# Side-chain changes in a minibinder against a DUF4189 protein

The target was a DUF4189 domain-containing protein from Lysobacter pythonis. Its site was a surface of β-strands and loops, bordered by charged helical residues.

Target sequence: MKKPYSINFLAILFFLGAASNQVAASPCPPGSVPIPGEGRCGAPAEASAIRSSSGSISSAPIRSEIWENRFGAVALGDGKGLGGVIEGARSEREARRTALSRCTQARCEVVSLVRNGCQAVASSNIGSGYGRAESERDAADEAMKNCLAQGGQCSVGYSGCSLPVRVR

Starting binder, 86 residues: MPPELRDSVRIAIRQLKKGYAYFFPASVLKGLIKYLREKGNKSAEEVEEFYRIFVSPSEAARAHLAAERPELFERLERILEELLEQ

Modelled complex:
């Protein structure tokens, strides 16, 4: 039942900007410029500071850090046995395959997958609940909530993260 | 130890440190037992005993075991840590 409120910090710009859309095809409103890598407008000094800290060719250097995606997956099946887990896989395909290969139950399927995030599993004698979030704690809390909604006595059986890795 | 098994053992140790003893660690024990037997490592017998303890009981019995016998989980964690050092 968590509902993030929508953030509409530029809705007024549609009423004032009768000539153009601010982000898509048109430049920012007068007096502001695009902030590289942030998808917003800001002060010219702010954009220049980013450019200066990045060196002489600043539009490309604003993304000089290179991050690789990391994937995690959980596989569960039916009956006795235990699920399979992998963290930090380099692709979704690798994450799915490895989680399945580690699953010792019958008819294992991938029940949770994350890219650059955290996930968790809570279980009871009735079933399992899953959670996915930017933090391990929030993922575990969501897994417990979803497991408890089924009416069982739940406990967290796994939590873990597959966060992106800086390679530059 | 093969890199995939080593990775799984590391993940299992982290779950044990959080008190999550039976969902993931037990599946890792099955692969670990096979590896240890192939190497003639006597630890295979002790790891197999843990496997029987953690996989055979119902989920309710495992939860009760965790409350009654926390030293078993501490011993398992220590064994896994020692095996990673090899």
């Amino acid at each position: 039942m968590k509902k993030p409120y929508s953030i509409n910090f530029l809705a007024i710009l549609f009423f004032l900007g009768a000539a153009s859309n601010q982000v898509a095809a048109s430049p920012c409103p007068p007096g502001s410029v695009p902030i590289p890598g942030e998808g917003r407008c800001g002060a010219p000094a702010e954009a220049s500071a980013i450019r200066s800290s990045s060196g002489s060719i600043s539009s490309a250097p604003i993304r000089s850090e290179i991050w690789e995606n990391r994937f995690g997956a959980v596989a569960l099946g039916d009956g006795k046995g235990l699920g399979g887990v992998i963290e930090g896989a380099r692709s979704e395909r690798e994450a799915r395959r490895t989680a399945l290969s580690r699953c010792t139950q019958a008819r294992c399927e991938v029940v949770s997958l994350v890219r650059n995030g955290c996930q968790a599993v809570a279980s009871s004698n009735i079933g399992s609940g899953y959670g996915r979030a930017e933090s391990e704690r929030d993922a575990a809390d969501e897994a417990m909530k979803n497991c408890l909604a089924q009416g069982g006595q739940c406990s967290v059986g796994y939590s873990g993260c597959s966060l992106p890795v800086r390679v530059r | 130890m093969p890199p995939e098994l080593r990775d799984s053992v590391r993940i299992a140790i982290r779950q044990l440190k959080k008190g999550y003893a039976y969902f993931f660690p037990a599946s890792v024990l099955k692969g670990l037992i096979k590896y240890l037997r192939e190497k003639g490592n006597k630890s295979a017998e002790e790891v197999e005993e843990f496997y029987r303890i953690f996989v055979s009981p119902s989920e309710a019995a495992r939860a009760h075991l965790a409350a009654e016998r926390p030293e078993l989980f501490e011993r398992l964690e220590r064994i896994l840590e020692e095996l990673l050092e090899q």

All structures and binding outcomes here came from computational prediction, not from experiment. Each mutant was built from, and compared with, the best design so far, called the incumbent. Changed residues always belonged to the binder, and the residues they touched to the target.

## Tyrosine 20 to phenylalanine, alanine 67 to glutamate

Tyr20, in a binder loop, lay against Val156, Gly157 and Tyr158. Ala67, in helix 4, had no steady contact. The mutant came out behind in the prediction. Phe20 kept the same partners and Glu67 found none, while the binder's Ser27 gained Arg102 and its Glu59 lost Ser123. The missing hydroxyl may have mattered, but the contacts did not explain the result.

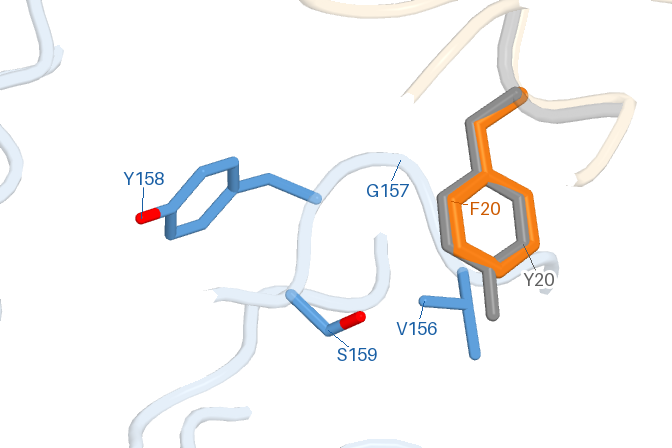
Tyrosine 20 to phenylalanine beside target Val156 to Ser159, with the old side chain gray, the new one orange and target residues blue. Throughout, dashed lines are the polar contacts of just the one model drawn; the text counts only contacts that most of the models share.

## Isoleucine 11 to valine, lysine 18 to tryptophan, phenylalanine 23 to isoleucine

In helix 1, Ile11 rested on Glu87, while Lys18 formed a salt bridge with Glu136 and hydrogen bonds with Ser159. The loop residue Phe23 touched Leu76, Gly83, Val121, Gly157 and Tyr158. The prediction put this mutant far behind, with no reliable placement. Tryptophan could not supply lysine's charge, a plausible cost, though either smaller hydrophobic residue might have contributed.

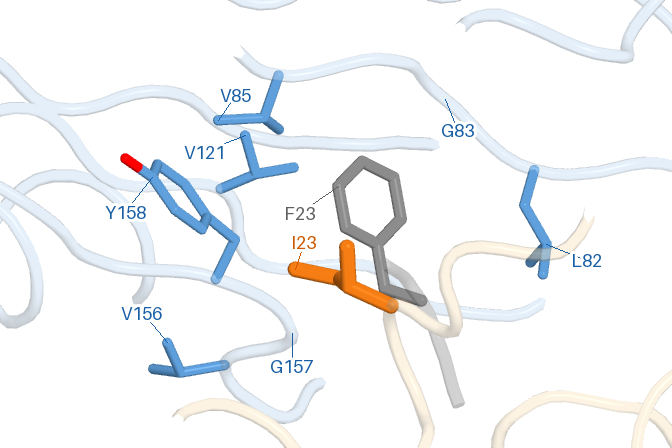
Phenylalanine 23 to isoleucine, overlaid on the incumbent's pose near target Val121, Gly157 and Tyr158.

## Serine 8 to aspartate, glutamine 15 to alanine, serine 56 to glycine

Ser8 hydrogen-bonded to Arg102, Gln15 lay on Tyr158 and bonded to the Ser159 backbone, and Ser56 grazed Lys80. This combination fell far behind in the prediction. Its position on the target was uncertain. Alanine's inability to replace the glutamine's hydrogen bond was one possible cause.

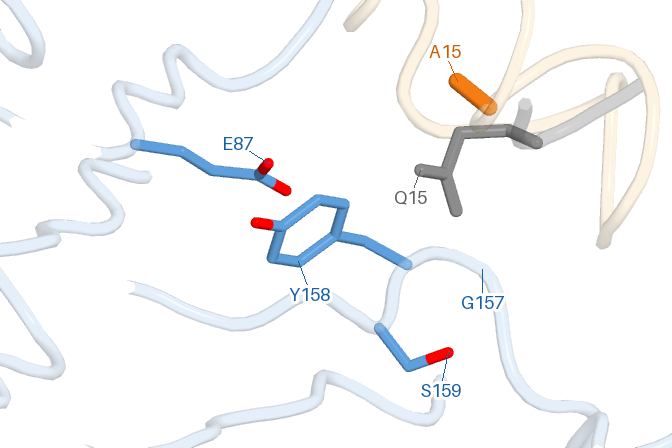
Glutamine 15 to alanine near target Glu87, Tyr158 and Ser159.

## Glutamate 4 to tyrosine, phenylalanine 24 to serine, serine 27 to asparagine

Glu4 brushed Arg102, Phe24 rested on Val85, and Ser27 lightly touched Leu82, Gly83, Arg102 and Thr104. In the prediction, the mutant trailed the incumbent. Tyr4 still only brushed Arg102, Ser24 met Leu82, and Asn27 bonded to the Arg102 backbone. That new bond perhaps failed to repay the loss of a ring over hydrophobic Val85.

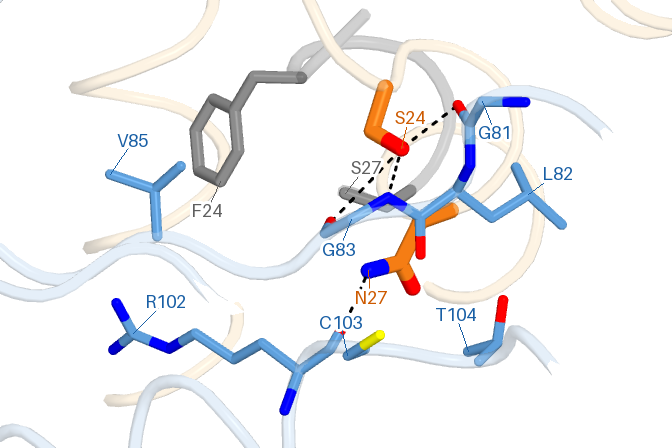
Phenylalanine 24 to serine and serine 27 to asparagine near target Leu82, Val85 and Arg102.

## Lysine 18 to arginine, phenylalanine 23 to tyrosine

Lys18 engaged Glu136 and Ser159, and Phe23 occupied the patch around Leu76 and Val121. Although both changes were conservative, the mutant came out far behind in the prediction and could not be placed reliably. Arginine's broader tip may have fitted poorly, or tyrosine's hydroxyl may have lacked a partner in nonpolar surroundings.

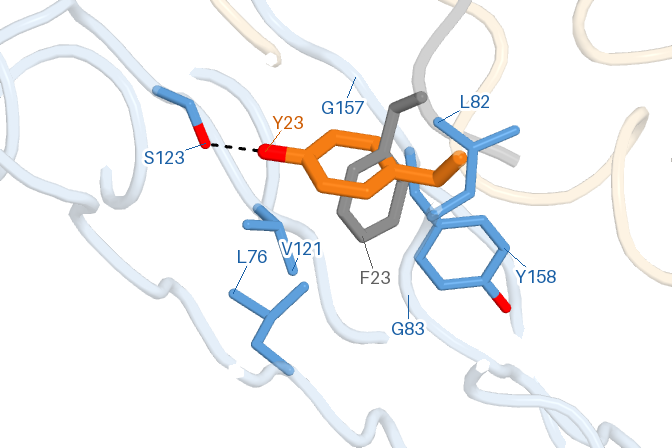
Phenylalanine 23 to tyrosine among target Leu76, Val121 and Tyr158.

## Glutamate 4 to lysine, isoleucine 11 to valine

Glu4 sat at the fringe of Arg102, and Ile11 leaned on Glu87. The predicted result was far behind the incumbent, with no trustworthy arrangement. Lysine could have repelled Arg102, and valine could have loosened the packing. Both mutants containing Val11 fared badly, but neither isolated it.

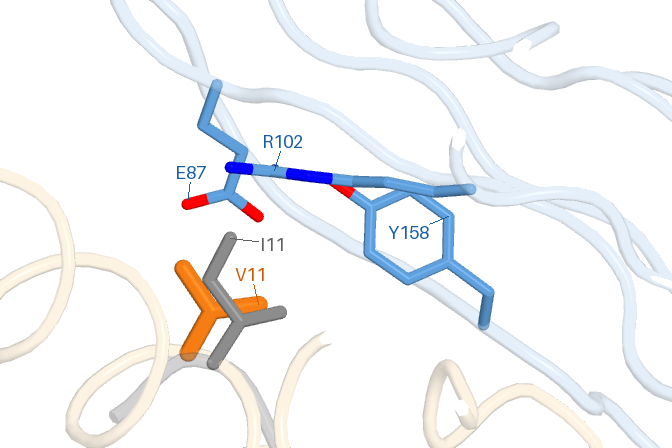
Isoleucine 11 to valine near target Glu87, Arg102 and Tyr158.

## Proline 25 to methionine, lysine 30 to tyrosine, glutamate 59 to glycine

In helix 2, Pro25 had no steady contact and Lys30 grazed Thr104. Glu59, in helix 4, pressed against Ser123. This mutant came out far ahead in the prediction and became the incumbent, carrying all three changes forward.

Met25 and Tyr30 made no steady contact, and Gly59 only skimmed Ser123, but the binder shifted. Its Asp7 gained packing on Arg102, Tyr22 on Tyr158 and Phe23 on Gly81, while its Ala26 left Leu82. The benefit probably came from this reseating, perhaps permitted by removing the glutamate or the rigid proline.

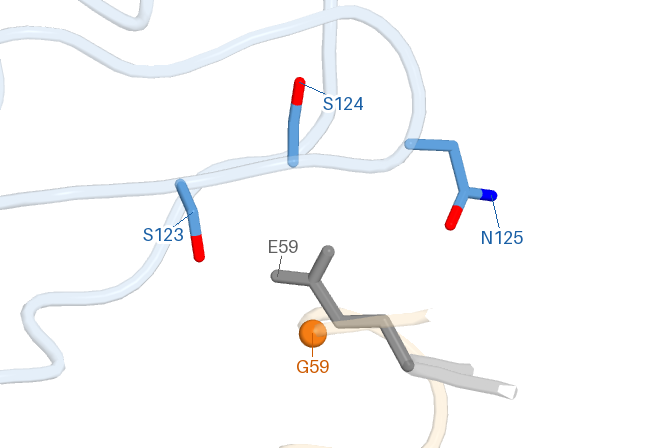
Glutamate 59 to glycine beside target Ser123, Ser124 and Asn125.

## Arginine 14 to lysine, lysine 18 to tyrosine

Arg14 formed a salt bridge with Glu87, and Lys18 held Glu136 and Ser159. The prediction left this mutant far behind, without a dependable pose. Tyrosine removed one positive charge, and lysine shortened the reach of the other. Every replacement of Lys18 had accompanied a large setback, suggesting that both its charge and shape mattered, although it never changed alone.

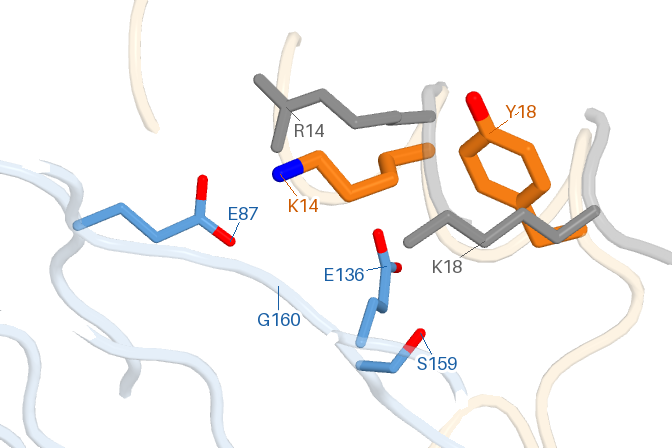
Arginine 14 to lysine and lysine 18 to tyrosine, overlaid on the incumbent's pose near target Glu87, Glu136 and Ser159.

## Serine 27 to glycine, histidine 64 to arginine

Ser27 now hydrogen-bonded to the Gly83 backbone, whereas His64 had no steady partner. The pair came out behind in the prediction. Gly27 merely brushed Leu82, Arg64 grazed Gln153, and the binder's Phe24 lost Leu82. Removing the serine hydroxyl likely freed a small anchor beside the aromatic loop.

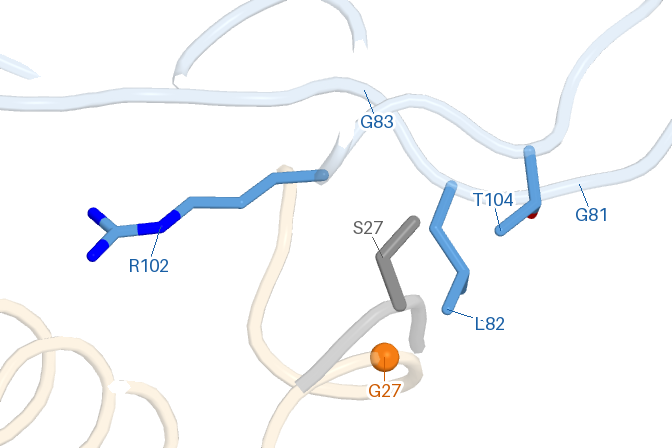
Serine 27 to glycine near target Leu82, Gly83 and Arg102.

## Tyrosine 20 to glutamate, phenylalanine 24 to isoleucine

Tyr20 lay along Val156 to Ser159, hydrogen-bonding to the latter. Phe24 covered Val74, Leu76, Gly81, Leu82, Gly83 and Val85. Far behind was where the prediction placed this mutant, and its pose was unresolved. Neither a charged glutamate nor a branched isoleucine was likely to reproduce a flat ring's coverage.

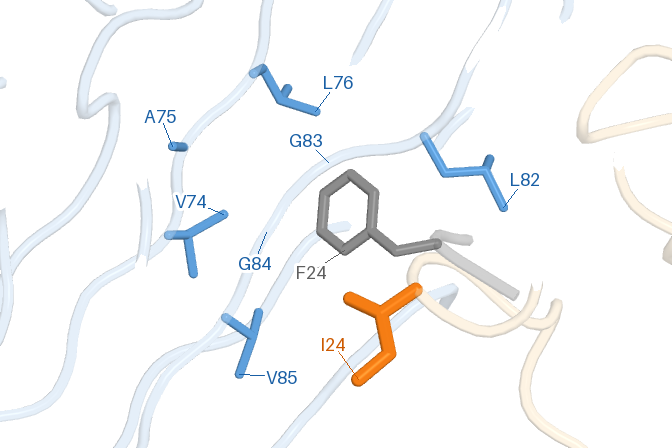
Phenylalanine 24 to isoleucine over target Val74, Leu76 and Val85.

## Isoleucine 11 to aspartate, phenylalanine 23 to tyrosine, phenylalanine 24 to tyrosine

Ile11 touched Glu87, and Phe24 covered its hydrophobic patch. Phe23 met Leu76, Gly81, Val121 and Ser123, and shared a backbone hydrogen bond with Gly157. The mutant finished far behind in the prediction, and no convincing complex emerged. Aspartate may have repelled Glu87, and the added hydroxyls may have been costly to bury.

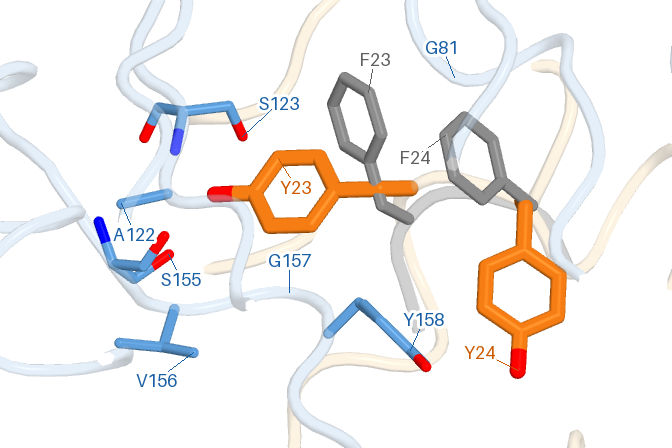
Phenylalanines 23 and 24 to tyrosine, overlaid on the incumbent's pose near target Gly81, Ser123 and Gly157.

## Proline 57 to asparagine, glycine 59 to phenylalanine

The loop residue Pro57 grazed Lys80, and Gly59 skimmed Ser123. Here the prediction put the mutant ahead, and both changes entered the incumbent. Asn57 made no steady contact, but Phe59 settled against Ser123, Ser155 and Gly157. The binder's Tyr20 lost Gly157, and its Phe23 lost Val121. An uncharged ring plausibly suited these small target residues better than glycine or the original glutamate, though Asn57 may also have helped.

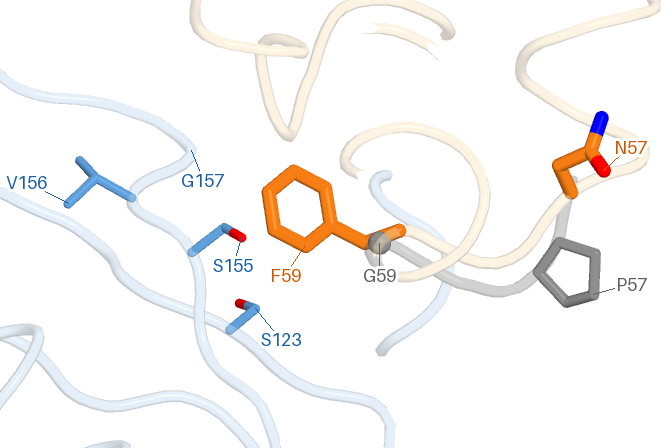
Glycine 59 to phenylalanine and proline 57 to asparagine, with target Ser123, Ser155 and Gly157.

## Aspartate 7 to serine, glutamine 15 to phenylalanine, serine 27 to glutamine

Asp7 formed a salt bridge with Arg102, Gln15 engaged Tyr158 and the Ser159 backbone, and Ser27 bonded to the Gly83 backbone. This mutant dropped far behind in the prediction and had no reliable placement. Each change altered a polar link, so the cost may have been cumulative.

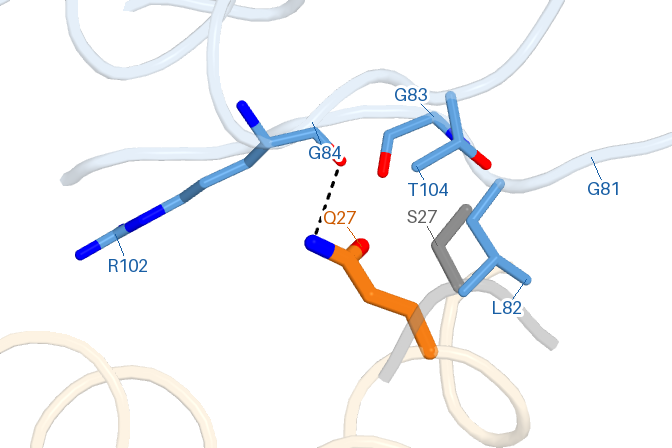
Serine 27 to glutamine near target Leu82, Gly83 and Arg102.

## Phenylalanine 23 to isoleucine, alanine 67 to glutamate

Phe23 touched Leu76, Gly81, Ser123 and Gly157, while Ala67 had no steady contact. The prediction had the mutant about level with the incumbent, which was retained. Ile23 kept only the packing and backbone hydrogen bond with Gly157, and Glu67 found no partner. That bond did not require a ring, and Phe59 perhaps compensated for the lost coverage. Both changes had appeared in earlier setbacks, so their companions may have been responsible, although the incumbent had since changed.

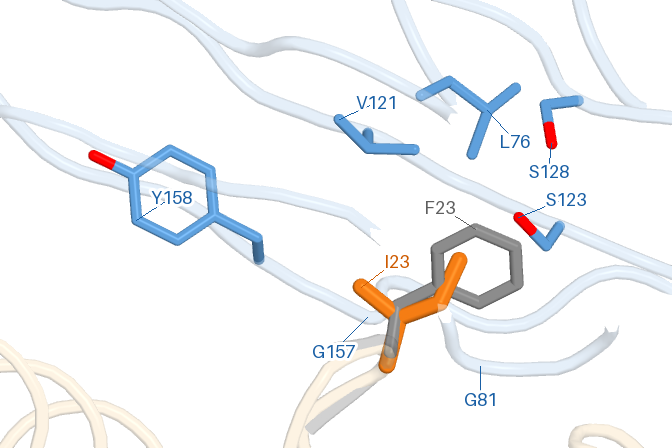
Phenylalanine 23 to isoleucine near target Leu76, Ser123 and Gly157.

## Aspartate 7 to histidine, tyrosine 20 to histidine, alanine 21 to arginine

Asp7 paired with Arg102, Tyr20 touched Val156 and Tyr158 and bonded to Ser159, and Ala21 brushed Gly157. The mutant came out far behind in the prediction, its position undetermined. A lost salt bridge, a smaller ring or crowding by arginine could each have contributed.

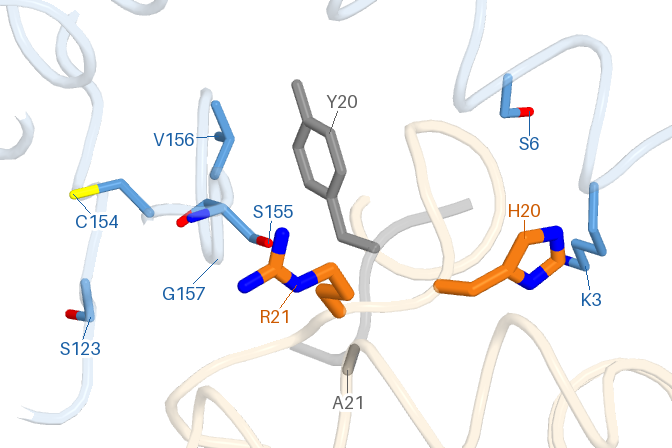
Tyrosine 20 to histidine and alanine 21 to arginine, overlaid on the incumbent's pose near target Ser155, Val156 and Gly157.

## The final design and what the predictions favored

The best design carried proline 25 to methionine, lysine 30 to tyrosine, proline 57 to asparagine and glutamate 59 to phenylalanine. It came out far ahead of the start in the prediction, with a confidently modelled interface.

Final binder: MPPELRDSVRIAIRQLKKGYAYFFMASVLYGLIKYLREKGNKSAEEVEEFYRIFVSNSFAARAHLAAERPELFERLERILEELLEQ

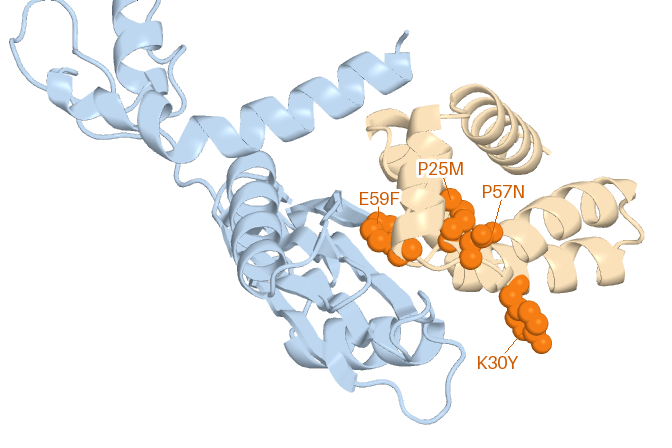
The final complex, with the target pale blue, the binder pale orange and side chains that differ from the start as orange spheres.

Along binder helix 1, the predictions favored complementary charges: Glu4 and Asp7 for the target's Arg102, Arg14 for its Glu87, and Lys18 for its Glu136 and Ser159. Hydrophobic Ile11 covered Val85, Glu87 and Tyr158, while Gln15 supplied an amide for the Ser159 backbone.

Across the target's strands, they favored binder rings: Tyr20 and Tyr22 at Tyr158, Phe24 over Val74, Leu76 and Val85, and Phe59 over Ser123, Ser155 and Gly157. Binder position 23 kept its backbone bond to Gly157 with phenylalanine or, alongside Phe59, isoleucine. Small, polar Ser27 suited the target's Gly83 backbone.

Because changes came in groups, these preferences remained inferences. The predictions argued against disturbing the salt bridges, shrinking Ile11, replacing Gln15, Tyr20, Phe24 or Ser27, and putting polar groups at binder positions 23 and 24.